# Reshaping an antibody against a SnoaL-like protein

The target was a SnoaL-like domain-containing protein from Bacteroidota: MDSTTTQETLHTIQNYLGALGQRDLEKLLTYFPENVDWLVPGNEEVAPWLGKKSTKKEVKAFFELLWANTEPLGAKIDHILAEDNHAVVTGEFSSRMTKTGKTYESLFSIHFTIENGLIIRYRLLEDSYGLVKALS

The starting antibody Fv, with each chain numbered sequentially, was: VH: QVQLVQSGAEVKKPGASVKVSCKASGYTFTDSIINWVRQAPGQGLEWMGDIDVEYNFKQYDKKFQGRVTMTRDTSISTAYMELSRLRSDDTAVYYCARVLREERYFGSFDVWGQGTTVTVSS VL: DIQMTQSPSFLSASVGDRVTITCRASQGIRNRLAWYQQKPEKAPKRLIYAASNLHSGVPSRFSGSGSGTEFTLTISSLQPEDFATYYCQQNRIRPLTFGQGTKLEIK

Here is the predicted structure of the unmutated complex.
């Protein structure tokens, strides 16, 4: 375990979350390389922003489509845990579905792999059944 | 024993800024999310925003976005709220209040500061 | 935003009376409701959290109930120190919003 690497990982994650919380898409995208290993699993037919992404351009499209279809109602961080170049963020969030007006509340975990201050691997896990219900 | 102690009253002119401090004691400051709430004379309570003390994660009410900045200094267990471009209708008592991280959803305020009166007048 | 509406806005009662204050949310908030008491020139104090849980040190004459959109605060036998303004507050989603308040006065 390299404490300097762990501190750099924490710094990147905290900055990423700051940009995400302010919905600063331009700054947010600076934390991703041109090629990225991204997955947010779930029902892609009902929620077309979900699924595997491989490029920064596709990550941009994820956020654009997400924010076109949902209104963020807030988030709360439970823990940020890091070891070397890996990190996990846990917490909960709420969003309103634009089409249905329903509120979606979910726990989440985001798993990161960081290289040279960039997120090269991203896994967001959330309540996929709850999302389908809120969108229906 | 658990306390939030705020800075003293302030008198400001329109267009100025004010920075209110909130010093925590009797608990681990980084376990908390500090909320800021104001109350205009004779009025109810208005939530302004919050700051996660550990992770420096901030969320502001849209009404204050662009004018409010919430910060903290963990070395002295103190949170701050700065409101810029003050107007006469910003005259209010400003409170800080604690939510513990463990609470589900966005929590309720188990400890409040004593309040800081900010008066904005020409 | 979730609007919180309290009733009544003003209530006059005698020591020993049973008092009920209601709070309605414009959208469902599950049990994510708190009640606060505020005396003149003082900070609010939390009485109830999660709709029905009594904050430590609050007398047992206070109780809370409700879920979804309708909630009540009950004082079973009013005491002289209970004259104050009472606020409900939802914390299901941001922004956190308060009811307009209920001022409880002595007859």
């Amino acid at each position: 375990m390299d404490s300097t690497t762990t501190q750099e990982t924490l710094h990147t994650i905290q900055n990423y979350l700051g940009a995400l919380g302010q919905r600063d898409l331009e700054k947010l995208l600076t934390y991703f390389p041109e090629n990225v290993d991204w997955l947010v699993p779930g029902n892609e037919e009902v929620a077309p922003w979900l699924g595997k992404k491989s490029t920064k351009k596709e990550v941009k499209a994820f956020f654009e489509l997400l924010w076109a279809n949902t209104e963020p109602l807030g988030a709360k961080i439970d823990h940020i845990l890091a070891e070397d170049n890996h990190a996990v963020v846990t917490g909960e969030f709420s969003s309103r579905m634009t089409k249905t007006g329903k509120t979606y509340e979910s726990l989440f975990s985001i798993h990161f792999t960081i290289e040279n201050g960039l997120i090269i691997r991203y896994r967001l896990l959330e309540d996929s059944y709850g999302l389908v219900k809120a969108l229906s | 024993q658990v306390q939030l102690v705020q800075s003293g009253a302030e008198v400001k002119k329109p267009g100025a800024s004010v920075k209110v401090s909130c010093k925590a004691s009797g608990y681990t400051f980084t376990d908390s999310i500090i909320n800021w709430v104001r109350q205009a004379p004779g009025q109810g309570l208005e939530w302004m925003g919050d700051i996660d003390v550990e992770y420096n994660f901030k969320q502001y009410d849209k009404k204050f976005q662009g004018r409010v900045t919430m910060t903290r200094d963990t070395s002295i267990s103190t949170a701050y709220m700065e409101l810029s471009r003050l107007r006469s209708d910003d005259t209010a008592v400003y409170y800080c209040a604690r939510v513990l991280r463990e609470e589900r959803y966005f929590g309720s305020f188990d400890v409040w500061g004593q309040g800081t009166t900010v008066t904005v007048s020409s | 935003d979730i609007q919180m509406t309290q009733s009544p806005s003003f209530l006059s009662a005698s020591v020993g009376d049973r008092v009920t204050i209601t709070c309605r949310a414009s959208q469902g908030i599950r049990n994510r409701l708190a009640w606060y008491q505020q005396k003149p020139e003082k900070a609010p104090k939390r009485l109830i959290y999660a709709a029905s849980n009594l904050h430590s040190g609050v007398p047992s004459r206070f109780s809370g109930s409700g879920s979804g959109t309708e909630f009540t605060l009950t004082i079973s036998s009013l005491q002289p120190e209970d004259f104050a303004t009472y606020y409900c507050q939802q914390n299901r989603i941001r922004p956190l919003t308060f009811g307009q308040g209920t001022k409880l006065e002595i007859k």

All structures and binding outcomes here were predicted by computer, and none was measured.

## The two CDR3 loops

Round 1 combined heavy Tyr105Phe with light Ile93Tyr, one swap in each chain's CDR3. The starting antibody could not be placed reliably on the target, so the old residues had no contacts to describe. The pair came out far ahead in the prediction and became the current lead.

Heavy Phe105 rested against target Glu92. Light Tyr93 lay across target Leu73, Ser94, Thr103 and Glu105, hydrogen bonding to the last. That broad footprint may have helped settle the antibody, though the gain could not be assigned to either swap alone.

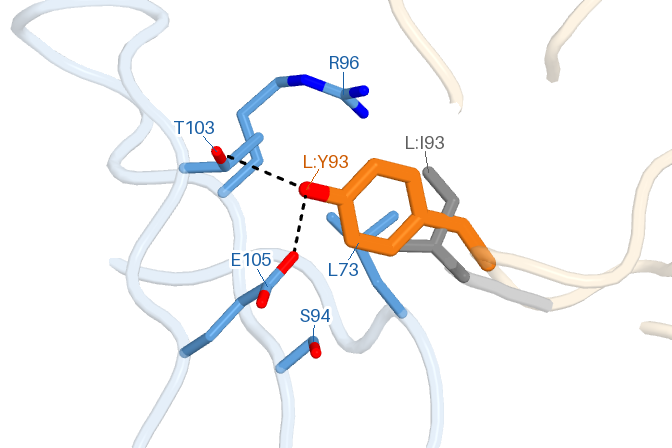
Light Ile93Tyr, with the old side chain in gray, the new one in orange, and target Leu73, Ser94, Arg96, Thr103 and Glu105 in blue. Each close-up shows one of several predicted models, with close polar atoms joined by dashes; a bond that most other predictions lack is treated as absent in the text.

Round 2 replaced two CDR3 arginines through heavy Arg101Tyr and light Arg92Gln. The heavy arginine had only grazed target Ile77, while the light one formed a salt bridge with target Glu105. The prediction put this variant far behind, and it was dropped.

Heavy Tyr101 hydrogen bonded to the backbone of target Ile77 and Asp78, and light Gln92 to target Glu105. Neutral hydrogen bonds may have been a poor trade for positive charge near these acidic residues, but either swap could have caused the loss.

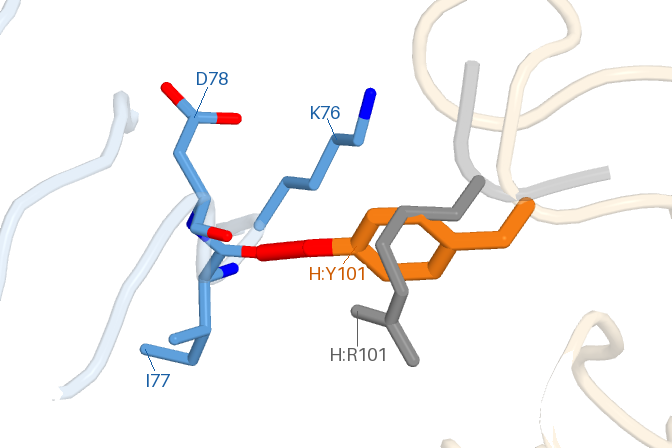
Heavy Arg101Tyr beside target Lys76, Ile77 and Asp78.

## Along the target's strand and neighboring helix

Round 3 made a single swap in CDR2, heavy Phe57Ile. The phenylalanine had spanned Leu17 and Gly21 on a target helix and Ala75 and Ile77 on a target strand. Isoleucine came out far behind in the prediction, so the phenylalanine stayed.

The model no longer found a dependable position for the antibody. A shorter, branched side chain probably could not cover the surface between helix and strand as the flat ring had, even though both are hydrophobic.

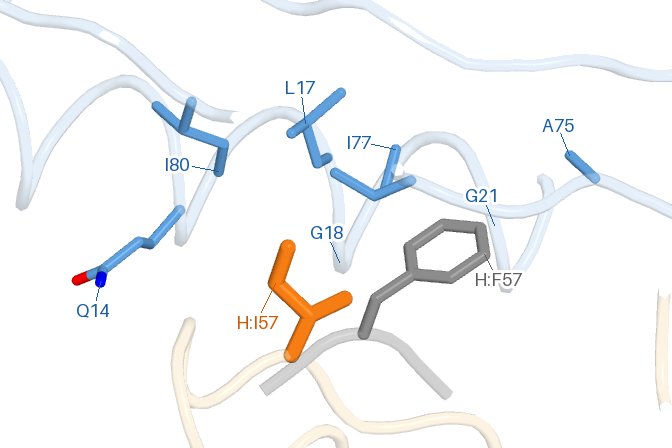
Heavy Phe57Ile with target residues including Leu17, Gly21, Ala75 and Ile77.

Round 4 tried light Arg94Leu in CDR3. The arginine had leaned on target Leu73 and Gly74, with a hydrogen bond from its backbone to that of Leu73. This variant moved far ahead in the prediction and took over as the current lead.

Leucine kept the same partners and the same backbone bond, so the contacts alone did not explain the gain. A compact nonpolar side chain plausibly suited this patch better, since a charged group is costly to pull away from water without an opposite charge to meet it.

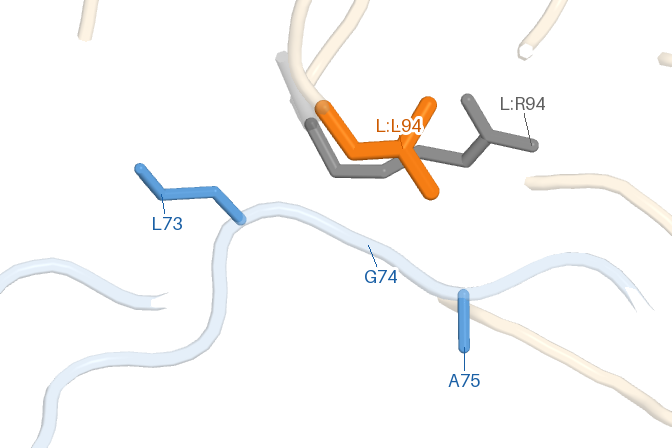
Light Arg94Leu next to target Leu73, Gly74 and Ala75.

Round 5 paired heavy Ile33Tyr in CDR1 with heavy Phe105Tyr, which restored the starting residue in CDR3. Heavy Ile33 had made no lasting contact, while heavy Phe105 touched target Glu92 and hydrogen bonded through its backbone to target Lys76. The pair came out ahead in the prediction, and both swaps were kept.

Heavy Tyr33 reached target Lys76, and heavy Tyr105 retained the backbone bond but left target Glu92. Nearby, heavy Phe106 settled against Lys76, while heavy Arg101 traded its bond to that lysine for one to the backbone of target Ile77. Aromatic rings gathering around the lysine's long hydrocarbon stem may account for the joint gain.

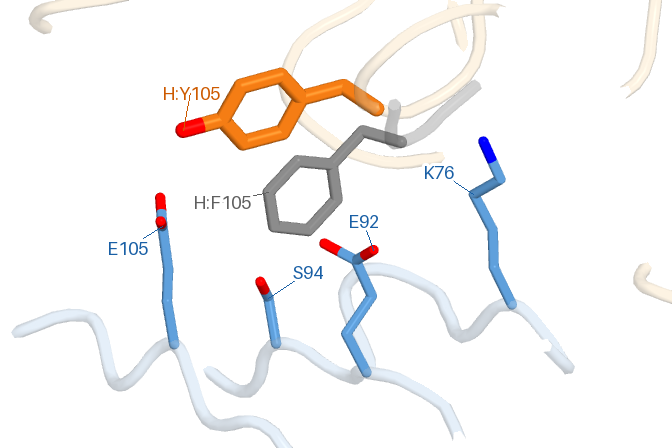
Heavy Phe105Tyr with target Lys76, Glu92, Ser94 and Glu105.

## Light CDR3 around target Leu73

Round 6 introduced light Tyr93Arg and light Leu94Arg. The tyrosine had covered target Leu73, Ser94, Thr103 and Glu105, hydrogen bonding to the latter two, and the leucine had lain against target Leu73 and Gly74. In the prediction, the variant fell far behind the current lead and was discarded.

No trustworthy arrangement of the complex remained. Undoing round 4 likely contributed, and three consecutive arginines at light positions 92 to 94 may have crowded too much charge into one loop.

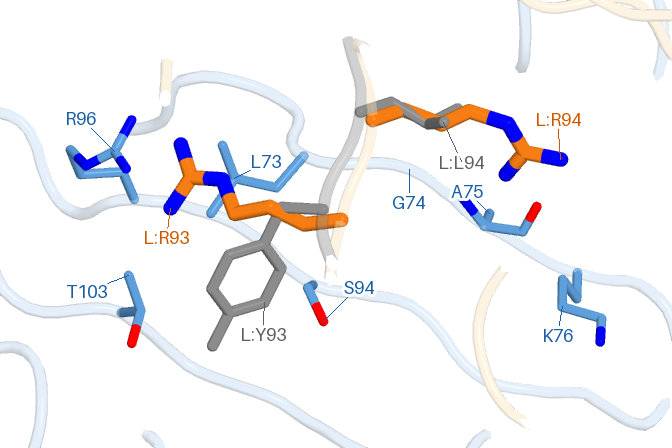
Light Tyr93Arg and Leu94Arg, laid onto the earlier design's pose, with target residues including Leu73, Gly74, Arg96 and Thr103.

Round 7 changed that same broadly contacting tyrosine on its own, with light Tyr93Thr. The result was about level in the prediction, and the current lead kept its tyrosine.

Threonine touched only target Leu73. The ring's extra reach and hydrogen bonds therefore seemed dispensable in this background, however useful they looked in the structure.

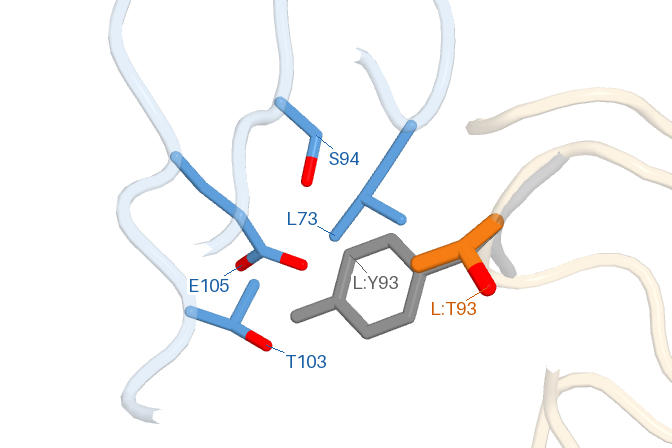
Light Tyr93Thr facing target Leu73, Ser94, Thr103 and Glu105.

Round 8 enlarged two CDR3 residues with heavy Phe106Tyr and light Leu94Trp. The phenylalanine had rested on target Gly74, Ala75 and Lys76, and the leucine on target Leu73 and Gly74. Together they came out far behind in the prediction, and neither was kept.

Light Trp94 held the backbone bond and spread from target Pro72 to Ala75, but heavy Tyr106 lost steady contact. Heavy Phe57 also left target Ile77, and heavy Gln59 left target Ala75, although heavy Arg104 gained contact with target Lys76 and a salt bridge to Asp78. The added bulk may have displaced neighbors along an already occupied strand.

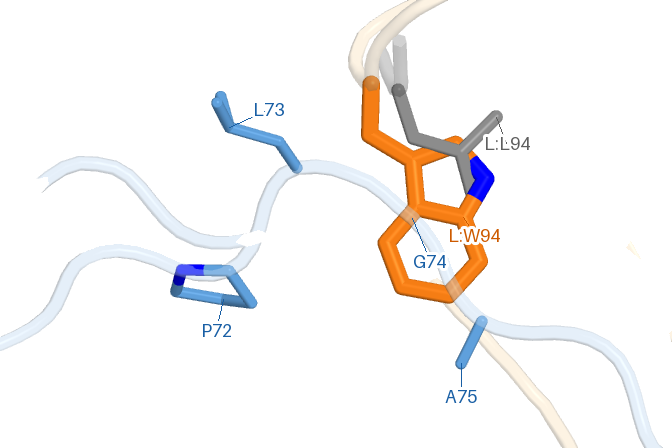
Light Leu94Trp alongside target Pro72, Leu73, Gly74 and Ala75.

## Heavy CDR2 and the surrounding loops

Round 9 combined heavy Tyr55Phe in CDR2 with light Tyr93Leu. The heavy tyrosine had sat against target Ile77, His79 and Ile80, and the light one across target Leu73, Ser94, Thr103 and Glu105. The prediction hardly changed, so the current lead stood.

Heavy Phe55 kept its partners and added target Asp78, suggesting that the hydroxyl mattered little. Light Leu93, like threonine before it, touched only target Leu73.

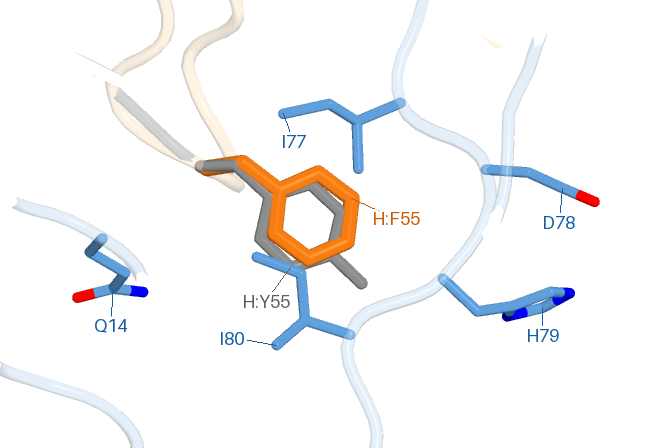
Heavy Tyr55Phe near target Gln14, Ile77, Asp78, His79 and Ile80.

Round 10 tested heavy Phe57Met with light Tyr93Val, replacing the ring between the target's helix and strand and the ring reaching from target Leu73 to Glu105. This pair landed far behind in the prediction and was set aside.

Heavy Met57 touched target Gln14, Leu17 and Gly18 but no longer reached the strand, and light Val93 retained only target Leu73. Heavy Lys58 and Tyr60 lost target Gln22, though heavy CDR1 and CDR3 gained contacts elsewhere. Given rounds 3 and 7, losing the heavy ring was the likelier cause, but valine was never tested alone.

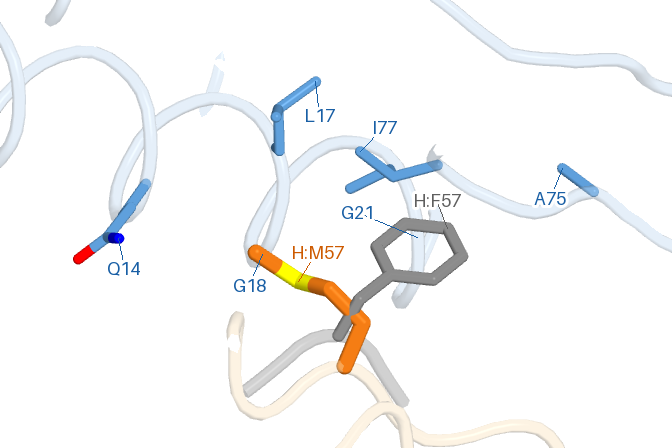
Heavy Phe57Met among target Gln14, Leu17, Gly18, Gly21, Ala75 and Ile77.

Round 11 brought together heavy Lys58Thr in CDR2 and light Arg92Tyr. The lysine's backbone had hydrogen bonded to target Gln22, and the arginine had formed a salt bridge with target Glu105. The variant came out roughly even in the prediction and was not adopted.

Heavy Thr58 kept the backbone bond and added a side-chain bond to target Gln22. Light Tyr92 hydrogen bonded to target Glu105. Apparently that salt bridge was replaceable, unless a gain from threonine masked its loss.

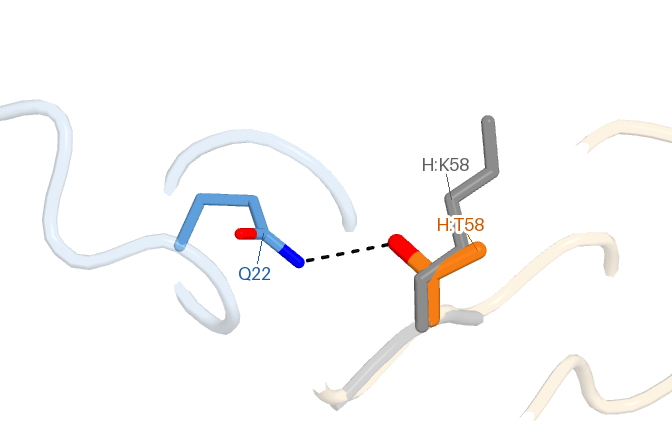
Heavy Lys58Thr beside target Gln22.

Round 12 tried heavy Lys58Asn and heavy Arg101Phe. The lysine had supplied that backbone bond to target Gln22, while the arginine bonded to the backbone of target Ile77. The prediction placed the pair behind, leaving the current lead unchanged.

Heavy Asn58 merely brushed target Gly18, Gly21 and Gln22, and heavy Phe101 rested on target Asp78. Both original hydrogen bonds disappeared, as did the one from light Tyr93 to target Thr103, which together could explain the setback.

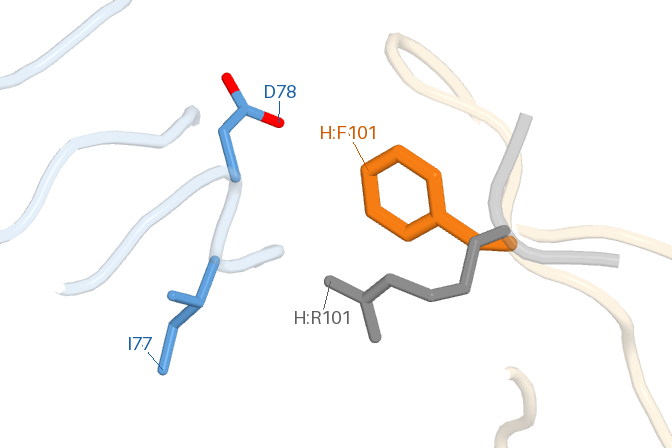
Heavy Arg101Phe with target Ile77 and Asp78.

## Around target Lys76 and Glu105

Round 13 made the swaps heavy Tyr33Arg and heavy Tyr55His. The first tyrosine had leaned on target Lys76, and the second on target Ile77, His79 and Ile80. This variant came out about level in the prediction, and both tyrosines stayed.

Heavy Arg33 put a positive charge near target Lys76, and heavy His55 kept target Ile77 and Ile80 but lost His79. A new hydrogen bond from heavy Tyr105 to target Glu105 may have offset these drawbacks, or both positions may simply have been tolerant.

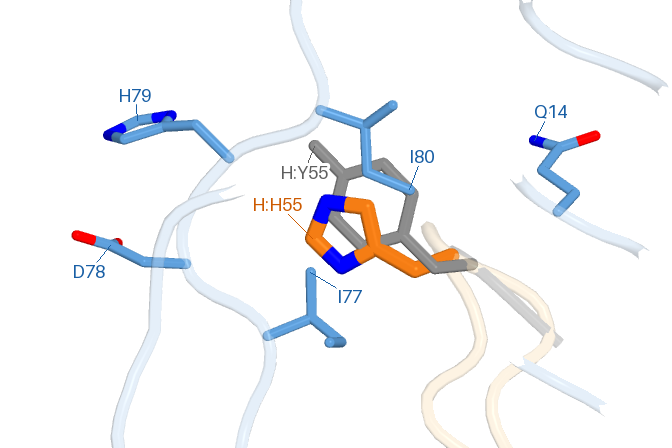
Heavy Tyr55His with target Gln14, Ile77, Asp78, His79 and Ile80.

Round 14 applied light Tyr93Arg alone, at the residue covering target Leu73 and Ser94 and hydrogen bonding to Thr103 and Glu105. It came out far behind in the prediction and was not kept.

Arginine still bonded to target Thr103 and even formed a salt bridge with Glu105, but it lost target Leu73, which the tolerated threonine and leucine had retained. That loss, or extra positive charge beside light Arg92, may have outweighed the salt bridge.

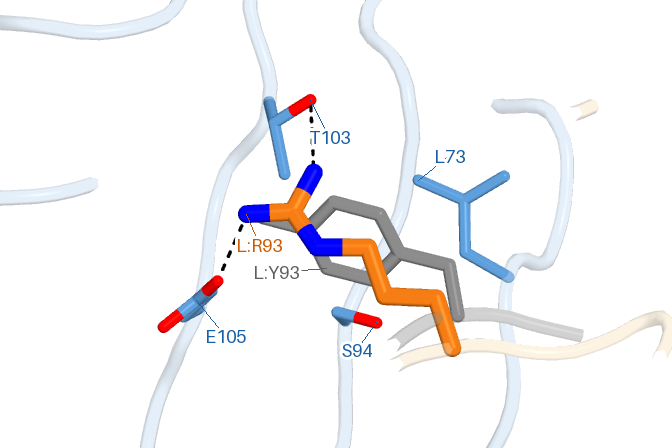
Light Tyr93Arg against target Leu73, Ser94, Thr103 and Glu105.

## The whole interface

The best design was the one from round 5, which came out far ahead of the start in the prediction and had a confidently modelled interface. It carried heavy Ile33Tyr, light Ile93Tyr and light Arg94Leu: VH: QVQLVQSGAEVKKPGASVKVSCKASGYTFTDSYINWVRQAPGQGLEWMGDIDVEYNFKQYDKKFQGRVTMTRDTSISTAYMELSRLRSDDTAVYYCARVLREERYFGSFDVWGQGTTVTVSS VL: DIQMTQSPSFLSASVGDRVTITCRASQGIRNRLAWYQQKPEKAPKRLIYAASNLHSGVPSRFSGSGSGTEFTLTISSLQPEDFATYYCQQNRYLPLTFGQGTKLEIK

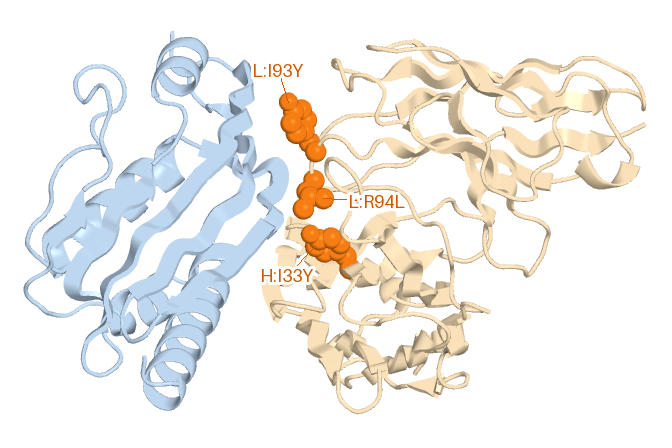
The final complex, with the target in pale blue, the antibody in pale orange, and side chains that differ from the start as orange spheres.

The predictions favored close nonpolar coverage of the target strand from Leu73 to Ile80. Single swaps gave the clearest support to phenylalanine at heavy 57, bridging strand and helix, and to leucine over arginine at light 94. Light 93 accepted tyrosine, threonine or leucine, all uncharged and touching target Leu73.

Paired swaps suggested, less firmly, keeping phenylalanine at heavy 106 and arginine at heavy 101. Tyrosine suited heavy 33 without appearing essential, and heavy 55 accepted each ring tried. The changes to avoid, as predicted here, were removing the ring at heavy 57, placing arginine at light 93 or 94, and enlarging light 94 and heavy 106 together.